# Substitutions in a minibinder against a RidA family protein

The target was a RidA family protein from Pseudomonadota.

Target sequence: MIDHIDPEPRYSDATVAHGFVFLGGQVPEDASADIQAQTRSVLAQIDALLERCGSDKAHILEATIYLADIATDYEGMNEVWDAWTAPGRAPARACIEAKLAHPGWKVEIKLTALQRS

Starting binder sequence: PDYERAHELVARLERRLEGTGDAELVRIVRLARKNFEDAVAHAGTIVAEASAQQFRKAMRALLRTAKEVSPELGELVARVWAEVEELV

The two are predicted to dock like this:
């Protein structure tokens, strides 16, 4: 009863069970882009993956934002995030600093959501 | 692994998709090529694994988008991707 979205041996891009959606960490398409462009890329990928899972950004329960350099990029990431969030439906959020798997990635976002009723 | 041959297959696919005039197909295949090149440049490191994951993600998106355009284009993308996977 678990749906696996784009499954690979080590991970799936998302899993869905009992109306809950779990996304794998989403990372920027262009590791050379600035924080705003990288955040827009991550959020666009999240929008598309949530739609494939029967969900959307208004149904996000919680999100964790990982920044490679929080002191440098917190403001620029939030500029894009704040414009993207569904009015009145911002998720429970943590934003922390972490060394990411690719040196050019400034941001990674992992989240859970509900499927639409 | 024959990275040079695999790179040529991706580059030829890119040129073919440029010929379609479909901006989204071109955007995605360029992303796939960029991540393939990055994976090769960082071979033997965790960075290469990260870039290879992004290459596969781009190829899946390319396949989905190509199928929406036509079955023939979807088959081309699938065939090229399978051949790349055999070479690496």
């Amino acid at each position: 009863m678990i749906d696996h979205i784009d499954p690979e041996p080590r991970y799936s891009d998302a899993t869905v069970a009992h109306g809950f959606v779990f996304l794998g960490g989403q990372v920027p398409e262009d590791a050379s882009a600035d924080i705003q462009a990288q955040t827009r890329s991550v959020l666009a990928q999240i929008d598309a993956l949530l739609e494939r899972c029967g969900s959307d950004k208004a149904h996000i329960l919680e999100a964790t934002i990982y920044l490679a350099d929080i002191a440098t990029d917190y403001e620029g990431m939030n500029e894009v995030w704040d414009a993207w969030t569904a009015p009145g439906r911002a998720p429970a959020r943590a934003c922390i600093e972490a060394k990411l798997a690719h040196p050019g990635w400034k941001v990674e976002i992992k989240l859970t959501a509900l499927q639409r009723s | 692994p024959d990275y040079e041959r695999a790179h040529e297959l991706v580059a030829r696919l890119e040129r073919r998709l440029e010929g379609t005039g479909d901006a989204e197909l071109v955007r995605i295949v360029r992303l796939a090529r960029k991540n393939f090149e990055d994976a090769v440049a960082h071979a033997g490191t965790i960075v290469a694994e990260a870039s290879a994951q992004q290459f596969r993600k781009a190829m899946r998106a390319l396949l989905r988008t190509a199928k929406e355009v036509s079955p023939e284009l979807g088959e081309l993308v699938a065939r090229v991707w399978a051949e790349v996977e055999e070479l690496v």

All structures and effects on binding reported here were computed, not measured.

## 1. Q53E/K57Q

In the starting binder, the first parent, Gln53 on helix 3 lay against target Tyr11, while Lys57 formed a salt bridge with target Asp13 and hydrogen bonds with target Gln26 and Gln45. Predicted binding of Q53E/K57Q was far worse than the parent's.

Glu53 still met Tyr11, but Gln57 only grazed Asp13, and binder Arg56 lost its hydrogen bond to Tyr11. Removal of the lysine's polar network was the likeliest cause, although neither substitution was tested alone.

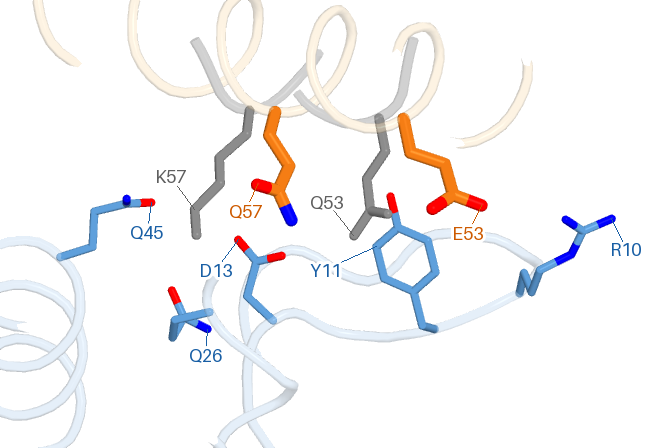
Q53E/K57Q, with old side chains in gray, new ones in orange, and target Arg10, Tyr11, Asp13, Gln26 and Gln45 in blue. Dashes in these pictures mark polar contacts in a single prediction; the discussion ignores those that don't recur across predictions.

## 2. R56E

Binder Arg56, on helix 3, paired with target Glu8 and hydrogen-bonded to target Tyr11. The binder bearing R56E was predicted to bind less well than the parent.

Glu56 lost both interactions and placed a negative charge near Glu8, and the bridge from binder Lys57 to target Asp13 also disappeared. Lost pairing and repulsion may both have contributed.

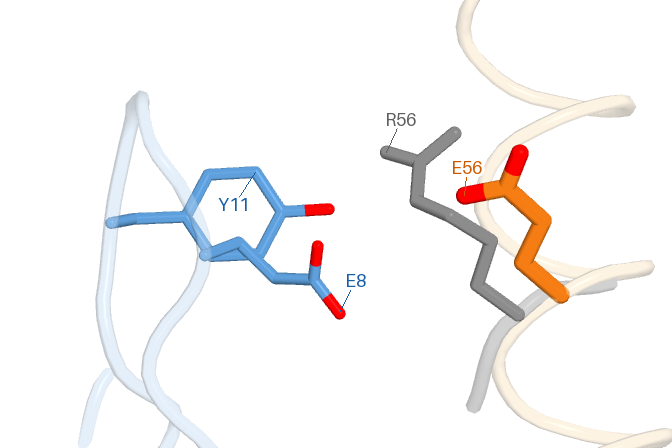
R56E with target Glu8 and Tyr11.

## 3. R64I

Further along helix 3, binder Arg64 bridged to target Asp6 while resting against the like-charged target Arg52. With R64I, the modelled interaction lost strength relative to the parent.

Ile64 made no lasting target contact, suggesting that the arginine's interactions outweighed any repulsion from Arg52.

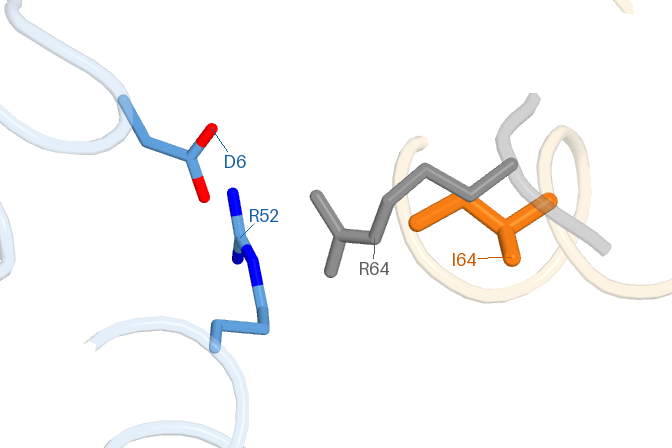
R64I with target Asp6 and Arg52.

## 4. R56Y

R56Y put an aromatic ring in place of the binder arginine that engaged target Glu8 and Tyr11. The binder's hold was predicted to loosen.

Tyr56 found no stable partner, although binder Ser51 gained a hydrogen bond to target His102. Because a neutral replacement also fell below the parent, losing the arginine's contacts seemed costly even without repulsion.

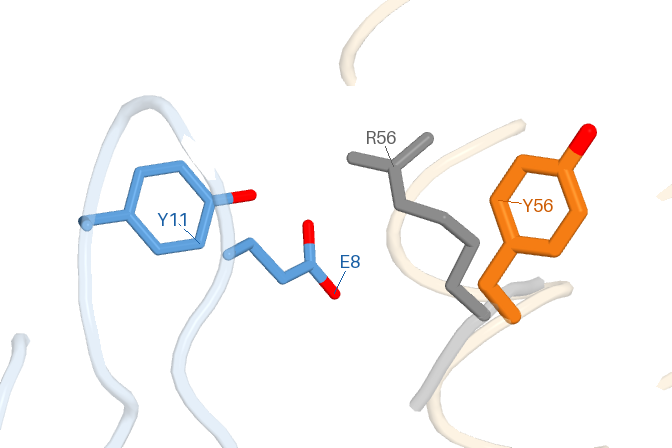
R56Y with target Glu8 and Tyr11.

## 5. Q53F/Q54Y

Midway along helix 3, binder Gln53 touched target Tyr11, and binder Gln54 lay against target Val27 and Trp105. The Q53F/Q54Y design was computed to bind more weakly than the parent.

Phe53 reached both Tyr11 and Val27, whereas Tyr54 left Val27 and Trp105 for target Glu29 and Gln45. The tyrosine may have been too bulky for the original site, but this design alone could not separate the two effects.

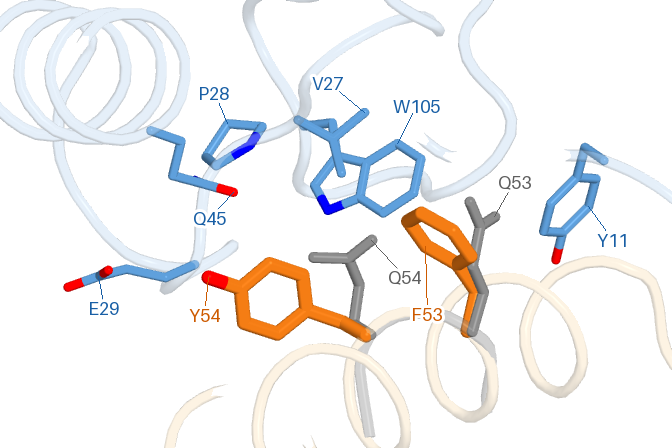
Q53F/Q54Y with target Tyr11, Val27, Glu29, Gln45 and Trp105.

## 6. Q54M

Binder Gln54, beside target Val27 and Trp105, was next replaced alone. Relative to the parent, Q54M improved predicted binding, and this design became the new parent.

Met54 packed against target Val27 and Glu29, while binder Ala50 and Ser51 gained contacts with target His102. A flexible, nonpolar side chain probably suited Val27 better than an amide did.

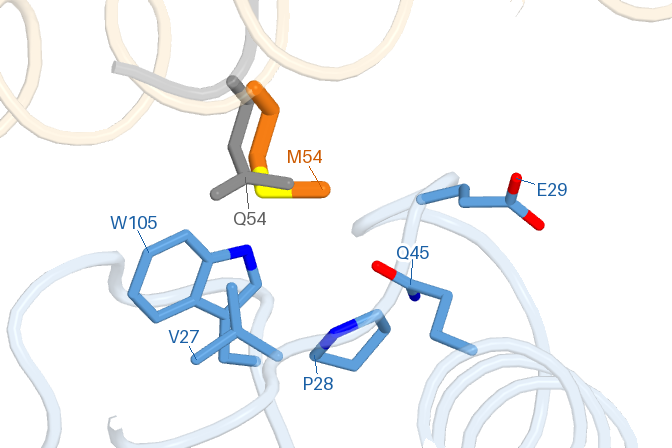
Q54M with target Val27, Pro28, Glu29, Gln45 and Trp105.

## 7. R27S/A50G

Binder Arg27, on helix 2, formed a salt bridge with target Glu29, and binder Ala50, on helix 3, nestled against target Ala101, His102 and Trp105. Predicted binding of R27S/A50G was far worse than the parent's.

Ser27 made no persistent contact, and Gly50 only brushed His102 and Trp105. Binder Met54 shifted from target Val27 toward those rings, and binder Lys57 lost its salt bridge. The missing charge, the missing methyl group and glycine's low helix propensity could each have contributed.

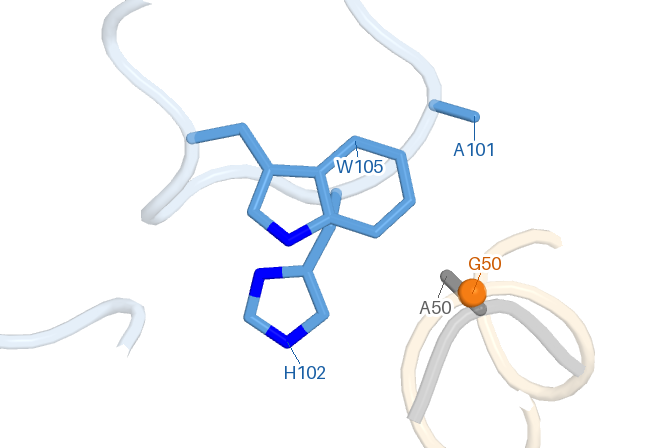
A50G with target Ala101, His102 and Trp105.

## 8. L31V

Binder Leu31, on helix 2, rested against target Glu29. The binder bearing L31V was predicted to bind better than the parent and was carried forward.

Val31 kept that contact, and the distant binder Arg64 regained packing against target Arg52. The smaller side chain may have fitted more easily, but the contacts did not clearly explain the gain.

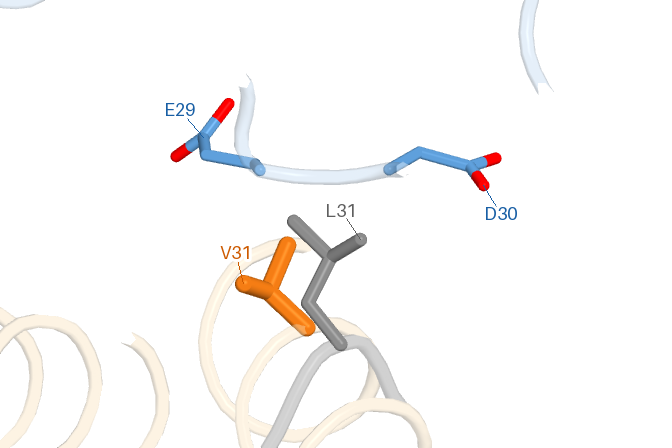
L31V with target Glu29 and Asp30.

## 9. Q53F/F55G

On helix 3, binder Gln53 touched target Tyr11, whereas binder Phe55 had no lasting target contact. With Q53F/F55G, the modelled interaction gained strength over the parent, and both substitutions were kept.

Phe53 spanned target Tyr11 and Val27, Gly55 stayed out of contact, and binder Lys34 lost its bridge to target Asp30. Broader nonpolar packing was a plausible reason for the gain, though Q53F was not isolated. This also pointed to Tyr54 as the likelier liability in design 5.

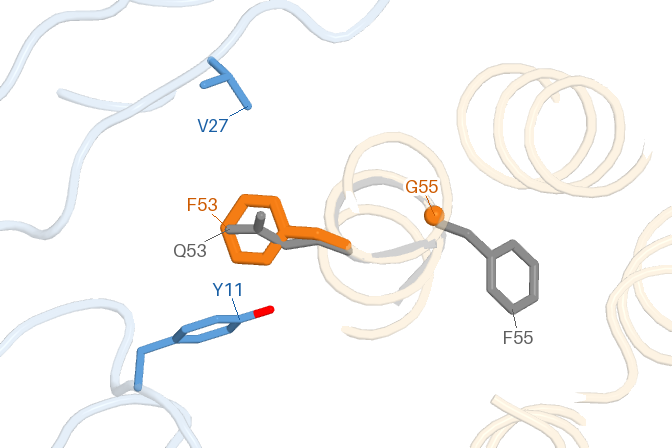
Q53F/F55G with target Tyr11 and Val27.

## 10. I46P

Binder Ile46, early in helix 3, only skimmed target Ala101. With I46P, the binder's predicted hold stayed about the same, and the parent was retained.

Pro46 did not engage the target. The isoleucine had little contact to lose, and proline is often tolerated in a helix's first turn, which may explain the result.

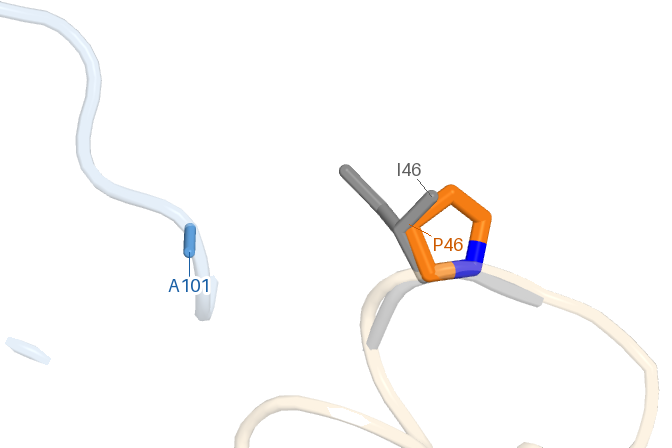
I46P with target Ala101.

## 11. V31K

Binder Val31 lay against target Glu29, the salt-bridge partner of binder Arg27. The V31K design was computed to bind far more weakly than the parent.

Lys31 formed its own bridge to Glu29, but the Arg27 bridge vanished. The two cations, one helical turn apart, probably competed for the same carboxylate, although that exchange did not fully explain so large a loss.

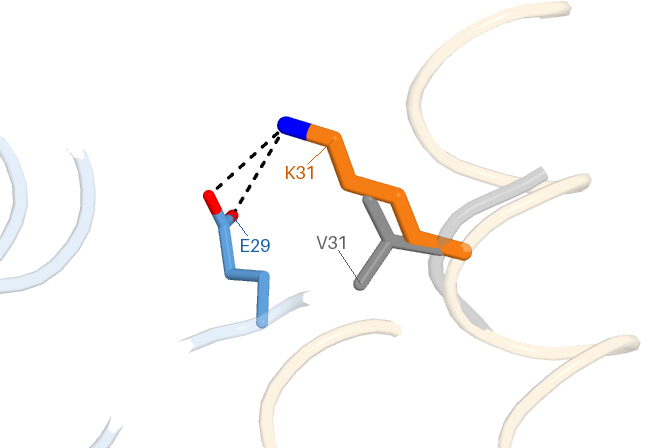
V31K with target Glu29.

## 12. V31L/A50V

Binder Val31 contacted target Glu29, and binder Ala50 sat against target Ala101, His102 and Trp105. Relative to the parent, V31L/A50V diminished predicted binding.

Both larger residues kept those partners, and binder Lys34 gained polar contacts, but binder Arg27 lost its bridge and binder Phe53 parted from target Val27. Extra bulk may have displaced these neighbours. Leucine had already ranked below valine at position 31, so A50V could not be singled out.

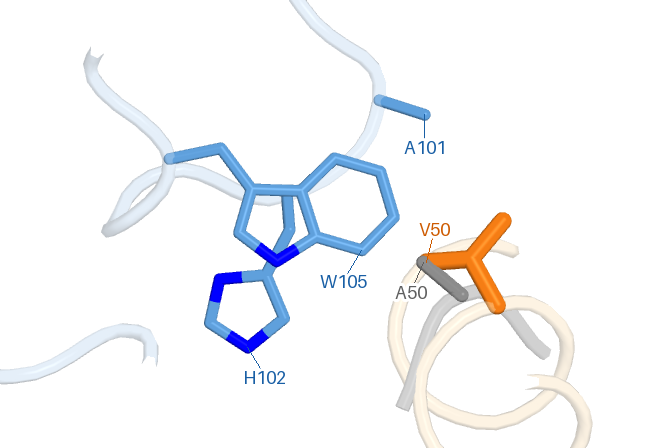
A50V with target Ala101, His102 and Trp105.

## 13. R56E

In the current parent, binder Arg56 still paired with target Glu8 and hydrogen-bonded to target Tyr11. Predicted binding of R56E was worse than the parent's, as in design 2.

This time Glu56 had no sustained target contact, even with Glu8, again implicating the missing arginine more than repulsion.

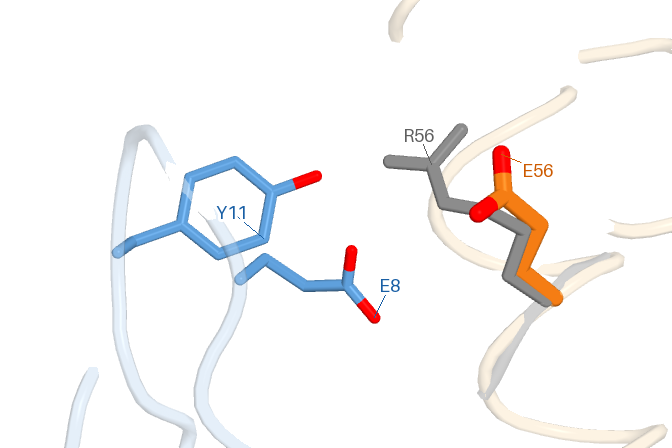
R56E with target Glu8 and Tyr11.

## 14. A50L

A50L enlarged the binder side chain facing target Ala101, His102 and Trp105. The resulting binder was predicted to bind less well than the parent.

Leu50 reached the same partners, but binder Phe53 lost target Val27 and binder Arg56 lost its hydrogen bond to target Tyr11. The leucine may have propped helix 3 away from the target.

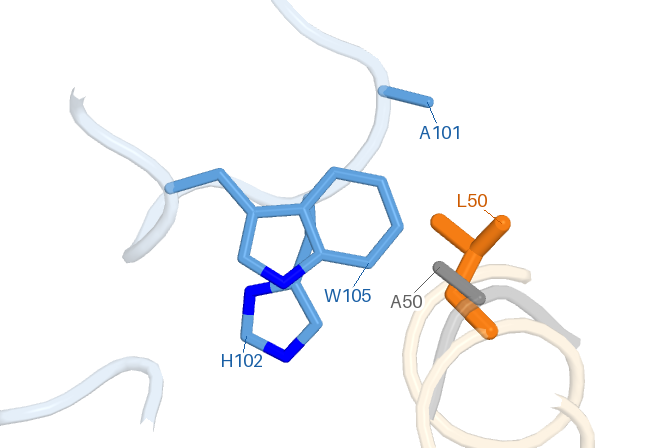
A50L with target Ala101, His102 and Trp105.

## 15. M54N/R64N

Binder Met54 packed against target Val27 and Glu29, and binder Arg64 bridged to target Asp6. With M54N/R64N, the modelled interaction lost strength against the parent.

Asn54 traded that packing for a hydrogen bond to the backbone of target Pro28, and Asn64 had no stable partner. The loss at position 64 echoed design 3, leaving the share due to Asn54 uncertain.

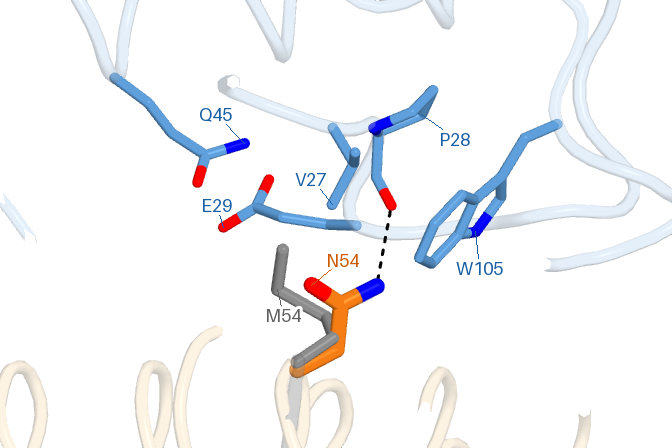
M54N with target Val27, Pro28, Glu29, Gln45 and Trp105.

## 16. E49Q

Binder Glu49, on helix 3, formed a salt bridge with target Arg10. With E49Q, the binder's hold was predicted to remain about the same, and the parent was retained.

Gln49 hydrogen-bonded to Arg10, suggesting that a neutral polar partner sufficed.

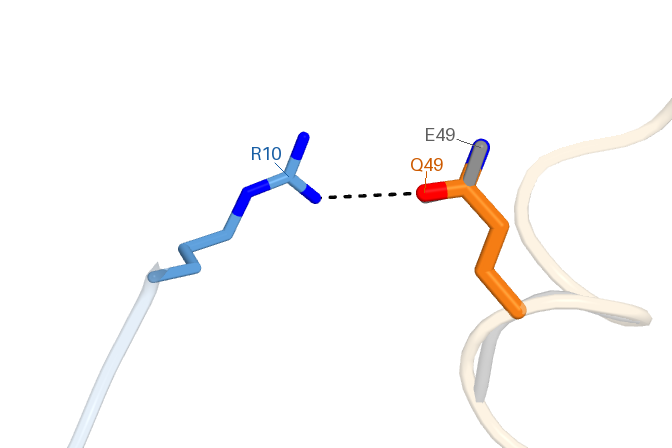
E49Q with target Arg10.

## The best design

Design 9, carrying L31V/Q53F/Q54M/F55G, ranked best overall and was predicted to bind far better than the starting binder, with a confidently modelled interface.

Final sequence: PDYERAHELVARLERRLEGTGDAELVRIVRVARKNFEDAVAHAGTIVAEASAFMGRKAMRALLRTAKEVSPELGELVARVWAEVEELV

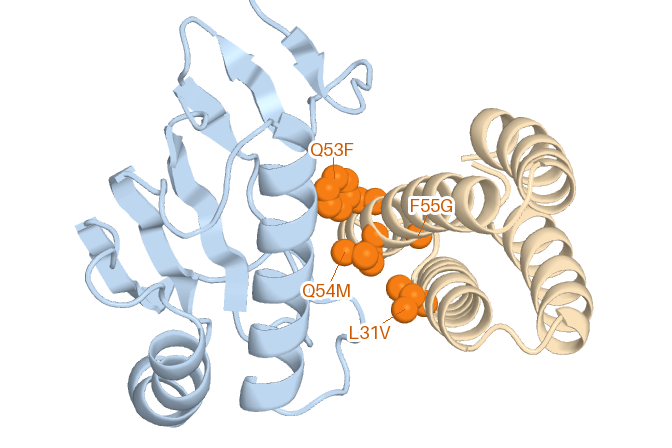
The final complex, with the target in pale blue, the binder in pale orange and side chains that differ from the start as orange spheres.

## What the target wants from a binder

The predictions favored a nonpolar centre on binder helix 3: alanine at 50 against target Ala101, His102 and Trp105, methionine at 54 against target Val27, and phenylalanine at 53 across target Tyr11 and Val27, the last favored only together with F55G.

Around this centre, they favored long cationic side chains facing the target's acids, with binder Arg27, Arg56, Lys57 and Arg64 meeting target Glu29, Glu8, Asp13 and Asp6, respectively. Single substitutions supported Arg56 and Arg64, whereas the evidence for the other two was indirect. Binder position 31 did best with valine, position 49 accepted glutamate or glutamine, and position 46 tolerated proline.

The predictions argued against removing those cations, adding a competing lysine at 31 or enlarging Ala50. Glycine at 50 and tyrosine or asparagine at 54 also appeared unfavorable, although each was tested only alongside another substitution.